# Minibinder variants against the stage 0 sporulation protein A homolog

Target, stage 0 sporulation protein A homolog: MGELKFVVVDDAVFMRTLIKRMIEENINYHVVGEGANGREAIEQAKRNQPDIMTLDITMPEMDGIMAIKEILEVSPATKIIMVSAMGQQAMVIDAIKMGAKDFIVKPFDKTRVQQAIENVINL

Starting binder, 87 residues: PTVKEYFEALEEFEKVFEVYDKLFKKGKMTEDDFEKLIEFLEELAEIVEEFEEEMPDLDEKTKKKFYKRVEKILQKVVRVINRYEAQ

Predicted complex (target, then binder):
Amino acid sequence: MGELKFVVVDDAVFMRTLIKRMIEENINYHVVGEGANGREAIEQAKRNQPDIMTLDITMPEMDGIMAIKEILEVSPATKIIMVSAMGQQAMVIDAIKMGAKDFIVKPFDKTRVQQAIENVINL
Amino acid sequence: PTVKEYFEALEEFEKVFEVYDKLFKKGKMTEDDFEKLIEFLEELAEIVEEFEEEMPDLDEKTKKKFYKRVEKILQKVVRVINRYEAQ
């Protein structure tokens, strides 16, 4: 069934716009909030209780990883998909250990974003 | 370690993970097996961090090849972790 709520967190406006468009190619997926850093990610999680959050690693390196725990505390049902740059795979591993459910690596396309969503939607 | 040795380490991680993937798919993965899978993931992180520290001047094409291979390993591992934890 069908409609899912998303929050997109990345410090670059262009990247948030791109990810939002890729998510919303499925008409049942709705980006209900955006954040530019780890603090805003926590605030958006608390406010919106999203089904899925895409969370950039680069912009809140250590704060982003600590943000995962707090996001899951304030919104336990949210599935976090990390967004990483090439070369951040060790940080992705840390995020997975902290509770992130999948990851995508820049550069990515619509198919990879939709696949990551599908991988976590029924967890 | 040399560049070749880092790629050989990734090959060994792939082989070890394949054993755990098969155990999971057959419904034979124990809690001890899962803990060991997490330890292997930690070891992979250490190898990736070491590669980054030891190979700053390596050409970008070879670095990209290494990171892409790590990405593929992680994609498989994360699916096993998520499904095991969801049981």

The site centres on a target helix carrying Gln89, Ala90, Ile93, Asp94, Ile96 and Lys97. Beside it lie the target's strand residues Phe103 and Val105 and loop residues Met86, Lys101 and Leu123. The binder meets this surface with helices 2 and 3. All structures and binding outcomes here are computed, and none is measured.

## L44I

Problem: What does exchanging leucine for its isomer do in binder helix 2?

Solution: Predicted binding is essentially unchanged, so Leu44 stays. Either hydrophobic side chain rests against target Ile93. Elsewhere, binder Val48 loses contact with target Ala90, and binder Glu49 no longer sits near the like charge of target Asp94.

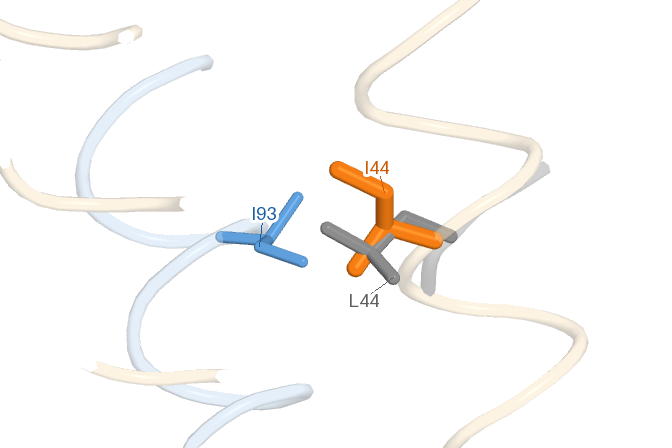
L44I beside target Ile93, with the old side chain gray, the new one orange and target residues blue. In every panel, a dashed line is a polar contact in that particular model; only those that persist from model to model count as bonds in the text.

## E52A+E85Y

Problem: How does the binder fare with these glutamates replaced in helices 2 and 3?

Solution: The candidate ranks about the same and is set aside. Binder Glu52 only grazes target Gly87, while binder Glu85 forms a salt bridge with target Lys101. Neither replacement makes lasting contact, which suggests that the bridge contributes little.

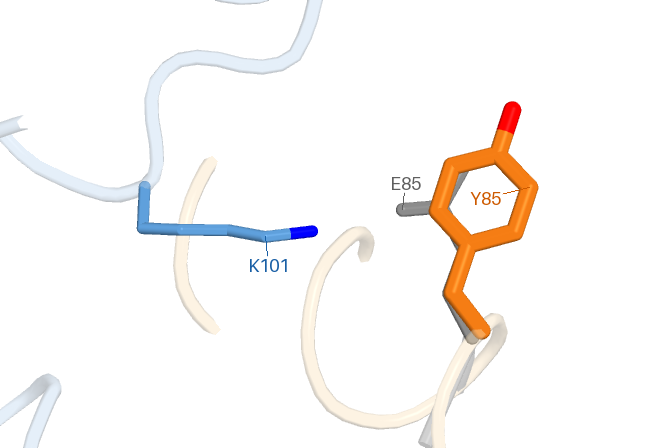
E85Y with target Lys101.

## N82Y

Problem: What happens when tyrosine replaces asparagine late in binder helix 3?

Solution: Predicted affinity is lower, and Asn82 is retained. Its small amide hydrogen-bonds to the backbone of target Lys101 and lies against target Leu123. The tyrosine variant cannot be placed reliably, so a lost bond or excess bulk is only a plausible explanation.

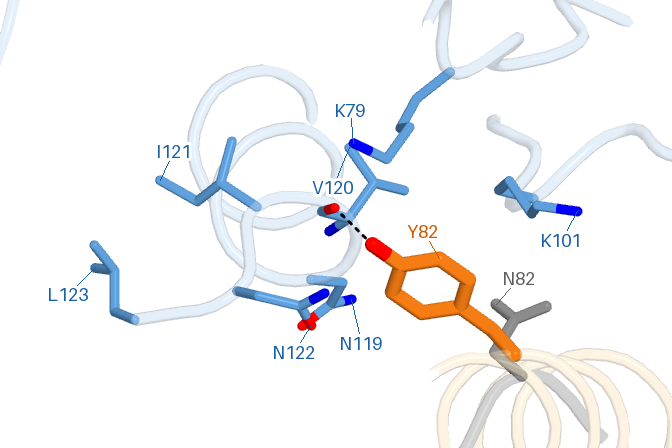
N82Y among target residues including Lys101 and Leu123.

## K64F

Problem: Does an aromatic ring early in binder helix 3 make a difference?

Solution: The ranking hardly moves, and Lys64 stays. Phenylalanine settles against target Met86, which the lysine only brushes, but binder Lys68 loses its own contact with that methionine. One contact may simply replace the other.

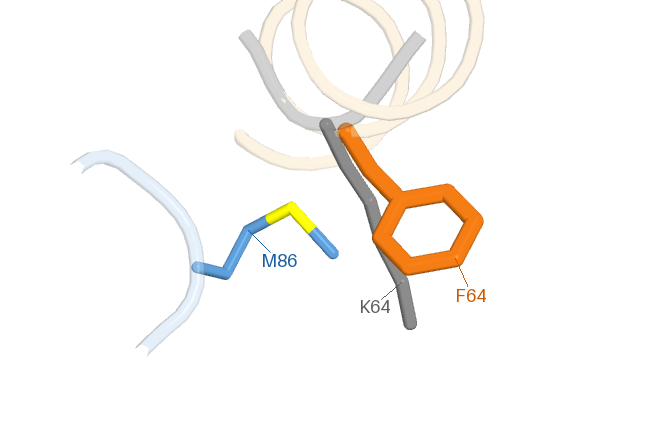
K64F next to target Met86.

## E85Q

Problem: What follows from swapping an acid for a neutral amide near the end of binder helix 3?

Solution: Predicted affinity is similar, so Glu85 remains. Glutamine gives up the salt bridge and scarcely reaches target Lys101. As with tyrosine here, the charge pair appears dispensable.

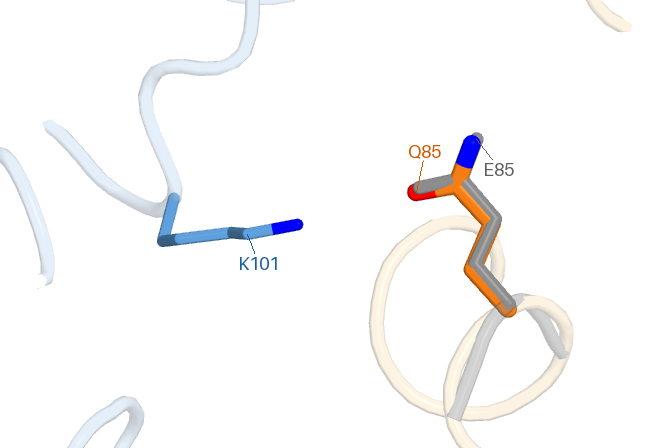
E85Q alongside target Lys101.

## Q75M

Problem: How does methionine compare with glutamine midway along binder helix 3?

Solution: The two are predicted to bind about equally well, and Gln75 is kept. Both lie against target Phe103. Methionine often suits an aromatic neighbour, but here it reaches no additional partner.

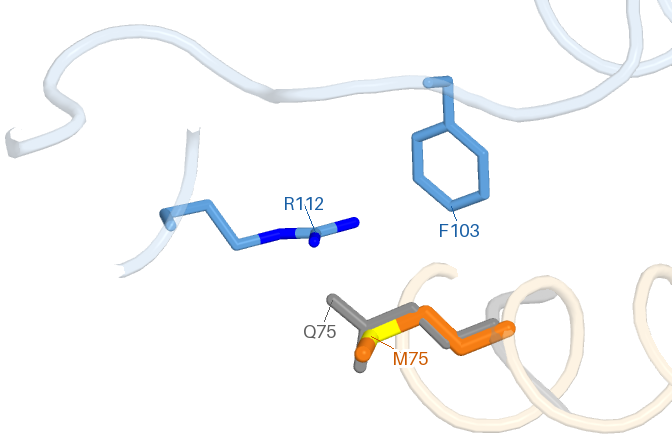
Q75M with target Phe103 and Arg112.

## E71L

Problem: What does leucine do in place of a glutamate on binder helix 3?

Solution: It is predicted to impair binding and is dropped. Both side chains contact Phe103 and Val105 on the target strand. Leucine might seem the natural match for these hydrophobic partners, and the contacts do not explain the preference for glutamate.

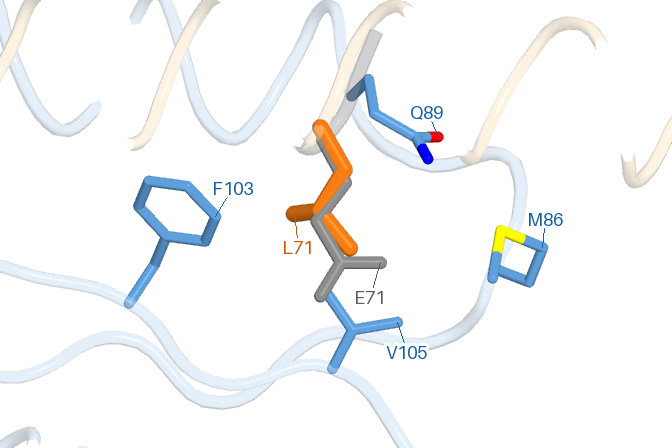
E71L with target Met86, Gln89, Phe103 and Val105.

## L74W+Q75E

Problem: What is the effect of placing tryptophan and glutamate side by side in binder helix 3?

Solution: This candidate ranks far worse, and neither mutation is kept. Binder Leu74 nestles among target Gln89, Ile93 and Phe103, and binder Gln75 also touches that phenylalanine. The variant has no dependable bound arrangement. Tryptophan may be too large for the space, but its effect cannot be separated from that of the new charge.

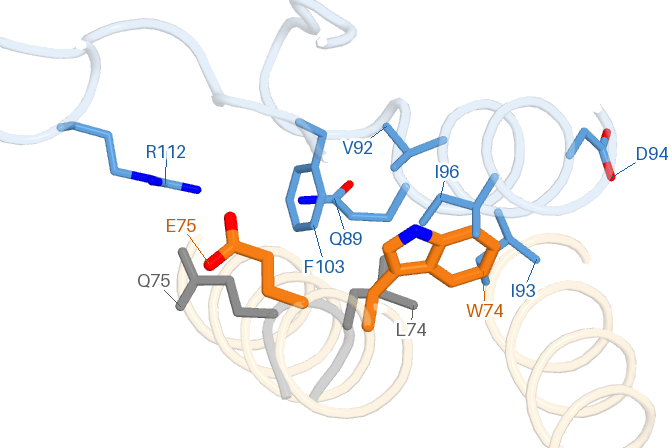
L74W+Q75E laid onto the earlier design's pose, with target residues including Gln89, Ile93 and Phe103.

## L74F

Problem: How does phenylalanine alone fare at binder position 74?

Solution: Predicted binding is reduced, so Leu74 stays. Again the model gives no trustworthy placement from which to read new contacts. Together with the tryptophan candidate, this suggests that the space between target Gln89, Ile93 and Phe103 suits leucine better than a bulky ring.

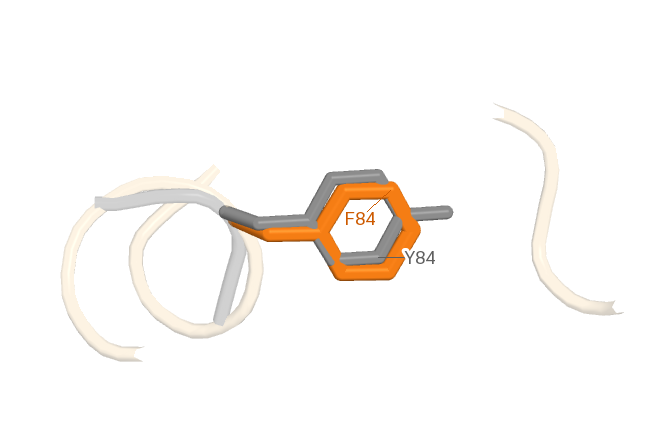
L74F amid target Gln89, Val92, Ile93 and Phe103.

## Y84F

Problem: Does removing a hydroxyl near the end of binder helix 3 matter?

Solution: Predicted binding stays about level, and Tyr84 remains. Neither ring touches the target consistently, so the hydroxyl probably has no role at the interface.

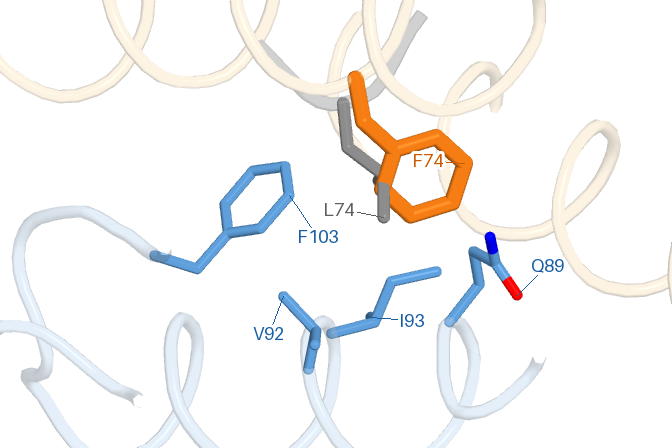
Y84F, with no target residue close enough to draw.

## A45K

Problem: What happens when a long, positive side chain replaces alanine in binder helix 2?

Solution: Predicted affinity is far higher, making this the best design so far. Binder Ala45 touches only target Ile93, whereas lysine stretches across target Ala90, Ile93 and Asp94 and forms a salt bridge with the aspartate. The likely advantage is that its hydrocarbon stem covers nonpolar surface while its tip meets an opposite charge.

Binder Glu49 also ceases to sit near target Asp94, possibly easing repulsion. The gain comes despite lost packing of binder Glu42 against target Lys97 and of binder Val48 against target Ala90.

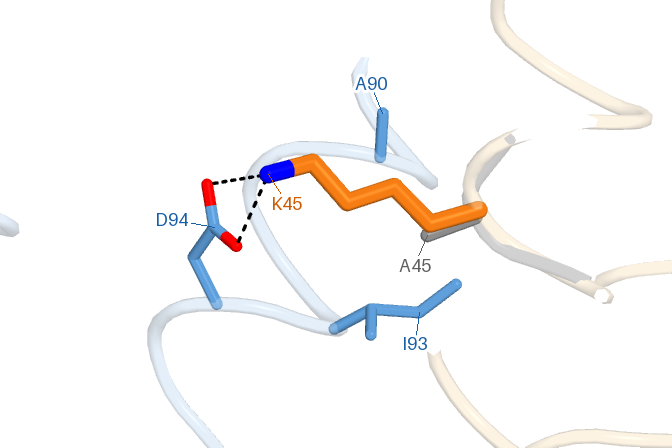
A45K with target Ala90, Ile93 and Asp94.

## Y67L+K68W

Problem: How does binder helix 3 respond to losing one aromatic ring and gaining another next door?

Solution: The candidate is predicted to bind worse, so Tyr67 and Lys68 stay. Binder Leu67 preserves the tyrosine's contacts with target Met86 and Gln89, including the backbone hydrogen bond to Gln89, but misses target Gly87. Binder Trp68 loses the lysine's contact with target Met86 and finds no steady substitute. Poorer coverage of this loop may be responsible, though neither mutation is tested alone.

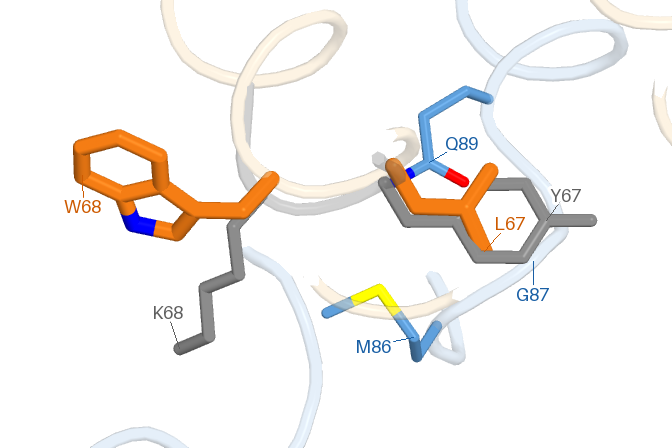
Y67L+K68W beside target Met86, Gly87 and Gln89.

## K45E+K68R

Problem: What comes of reversing the charge at binder position 45 while putting arginine at 68?

Solution: Predicted affinity is lower, and both lysines are retained. Binder Glu45 still touches target Ala90 and Ile93, but now faces target Asp94 with a like charge. It pairs with target Lys97 instead, while binder Glu42 loses that bridge. Binder Leu41 and Val48 pick up contacts with target Ile93 and Ala90, respectively.

Because binder Arg68 meets target Met86 as lysine does, the charge reversal is the likelier cause, although this pair cannot prove it.

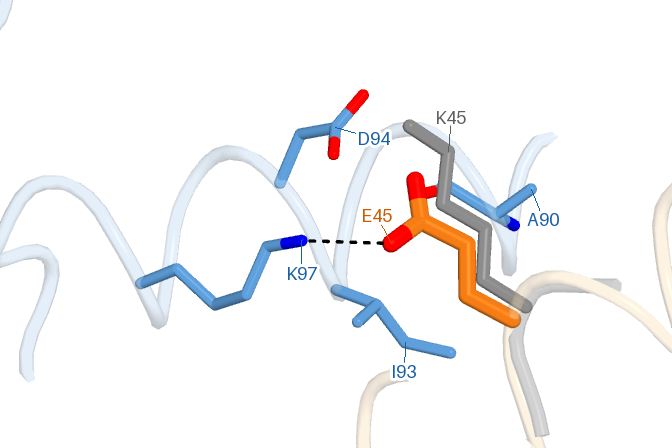
K45E with target Ala90, Ile93, Asp94 and Lys97.

## F24V

Problem: What does a smaller hydrophobic residue do in binder helix 1?

Solution: It is predicted to improve binding and joins A45K in the best design so far. Neither residue at position 24 holds a contact with the target, yet the interface shifts. Binder Leu41 gains contact with target Ile93, binder Leu74 reaches target Val92, and packing against target Lys101 passes from binder Asn82 to Val78. The smaller side chain may let the binder's helices settle differently.

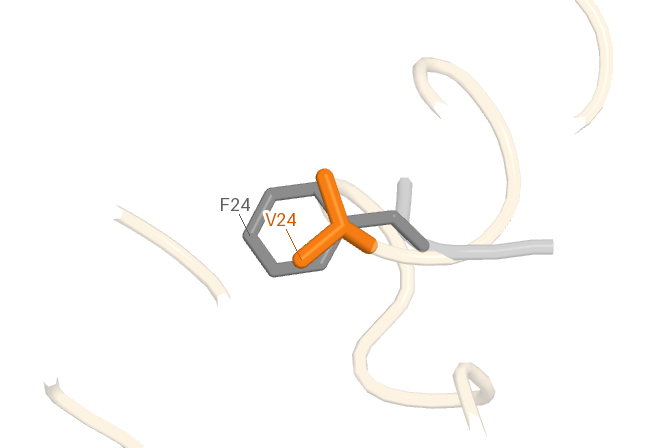
F24V, with no target residue near enough to show.

## N82E

Problem: How does an acid compare with the amide at binder position 82?

Solution: The candidate ranks worse, leaving Asn82 in place. Glutamate still touches target Leu123 but loses the hydrogen bond to the backbone of target Lys101. Binder Arg79 takes up a bond to that backbone and a salt bridge with target Asp102, while binder Val78 shifts from target Lys101 to Phe103. These gains apparently fail to compensate, and both replacements at 82 point to a preference for the short amide.

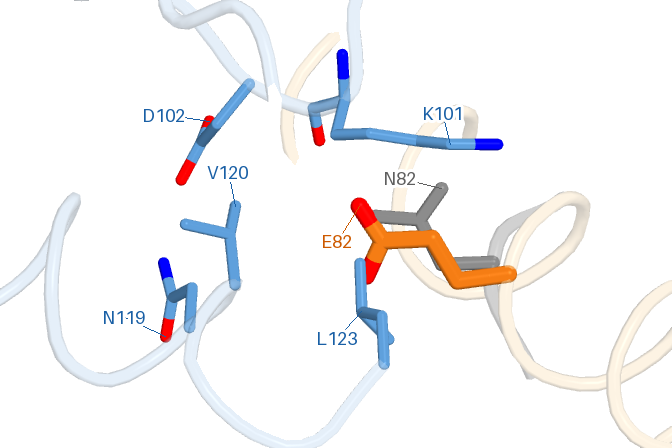
N82E with target residues including Lys101, Asp102 and Leu123.

## P1S+F40K

Problem: What results from serine at the binder's N-terminus together with lysine in helix 2?

Solution: Predicted binding is improved, and both mutations are carried forward. Neither position makes sustained contact with the target before or after, so the contacts offer no explanation. An indirect effect through the binder's fold is possible, but neither mutation can be credited individually.

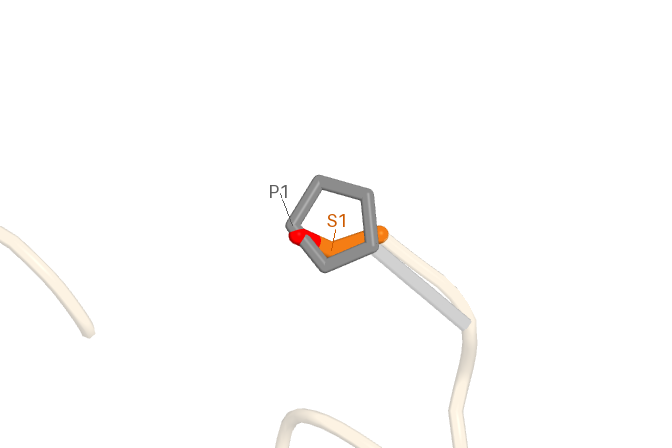
P1S, with no target residue within drawing range.

## A45K+F24V+P1S+F40K

The best design overall carries these mutations and is predicted to bind far better than the start, with a confidently modelled interface.

Final sequence: STVKEYFEALEEFEKVFEVYDKLVKKGKMTEDDFEKLIEKLEELKEIVEEFEEEMPDLDEKTKKKFYKRVEKILQKVVRVINRYEAQ

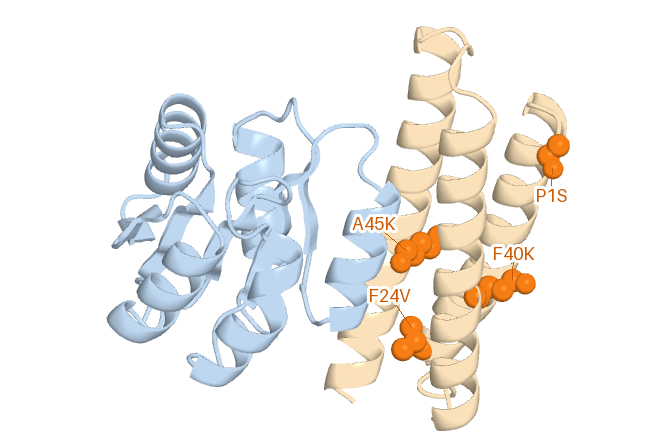
The final complex, with the target pale blue, the binder pale orange and side chains that differ from the start as orange spheres.

## What this target wants from a binder

The predictions most strongly favor lysine at binder position 45, spanning target Ala90 and Ile93 to pair with Asp94. Around it, the modelled interface uses aliphatic binder residues: Leu41 and Leu44 on target Ile93, Leu74 between the target helix and Phe103, and Val78 on target Ile96. The predictions also favor binder Asn82 for bonding to the backbone of target Lys101, binder Glu71 against the target strand, and the binder's Tyr67 and Lys68 together over the target's Met86 loop.

Binder positions 44, 52, 64, 75, 84 and 85 each tolerate a substitution with little predicted effect, while positions away from the interface can still matter. The predictions argue against aromatic bulk at binder position 74, tyrosine or glutamate at 82, leucine at 71 and, probably, a negative charge at 45 facing target Asp94.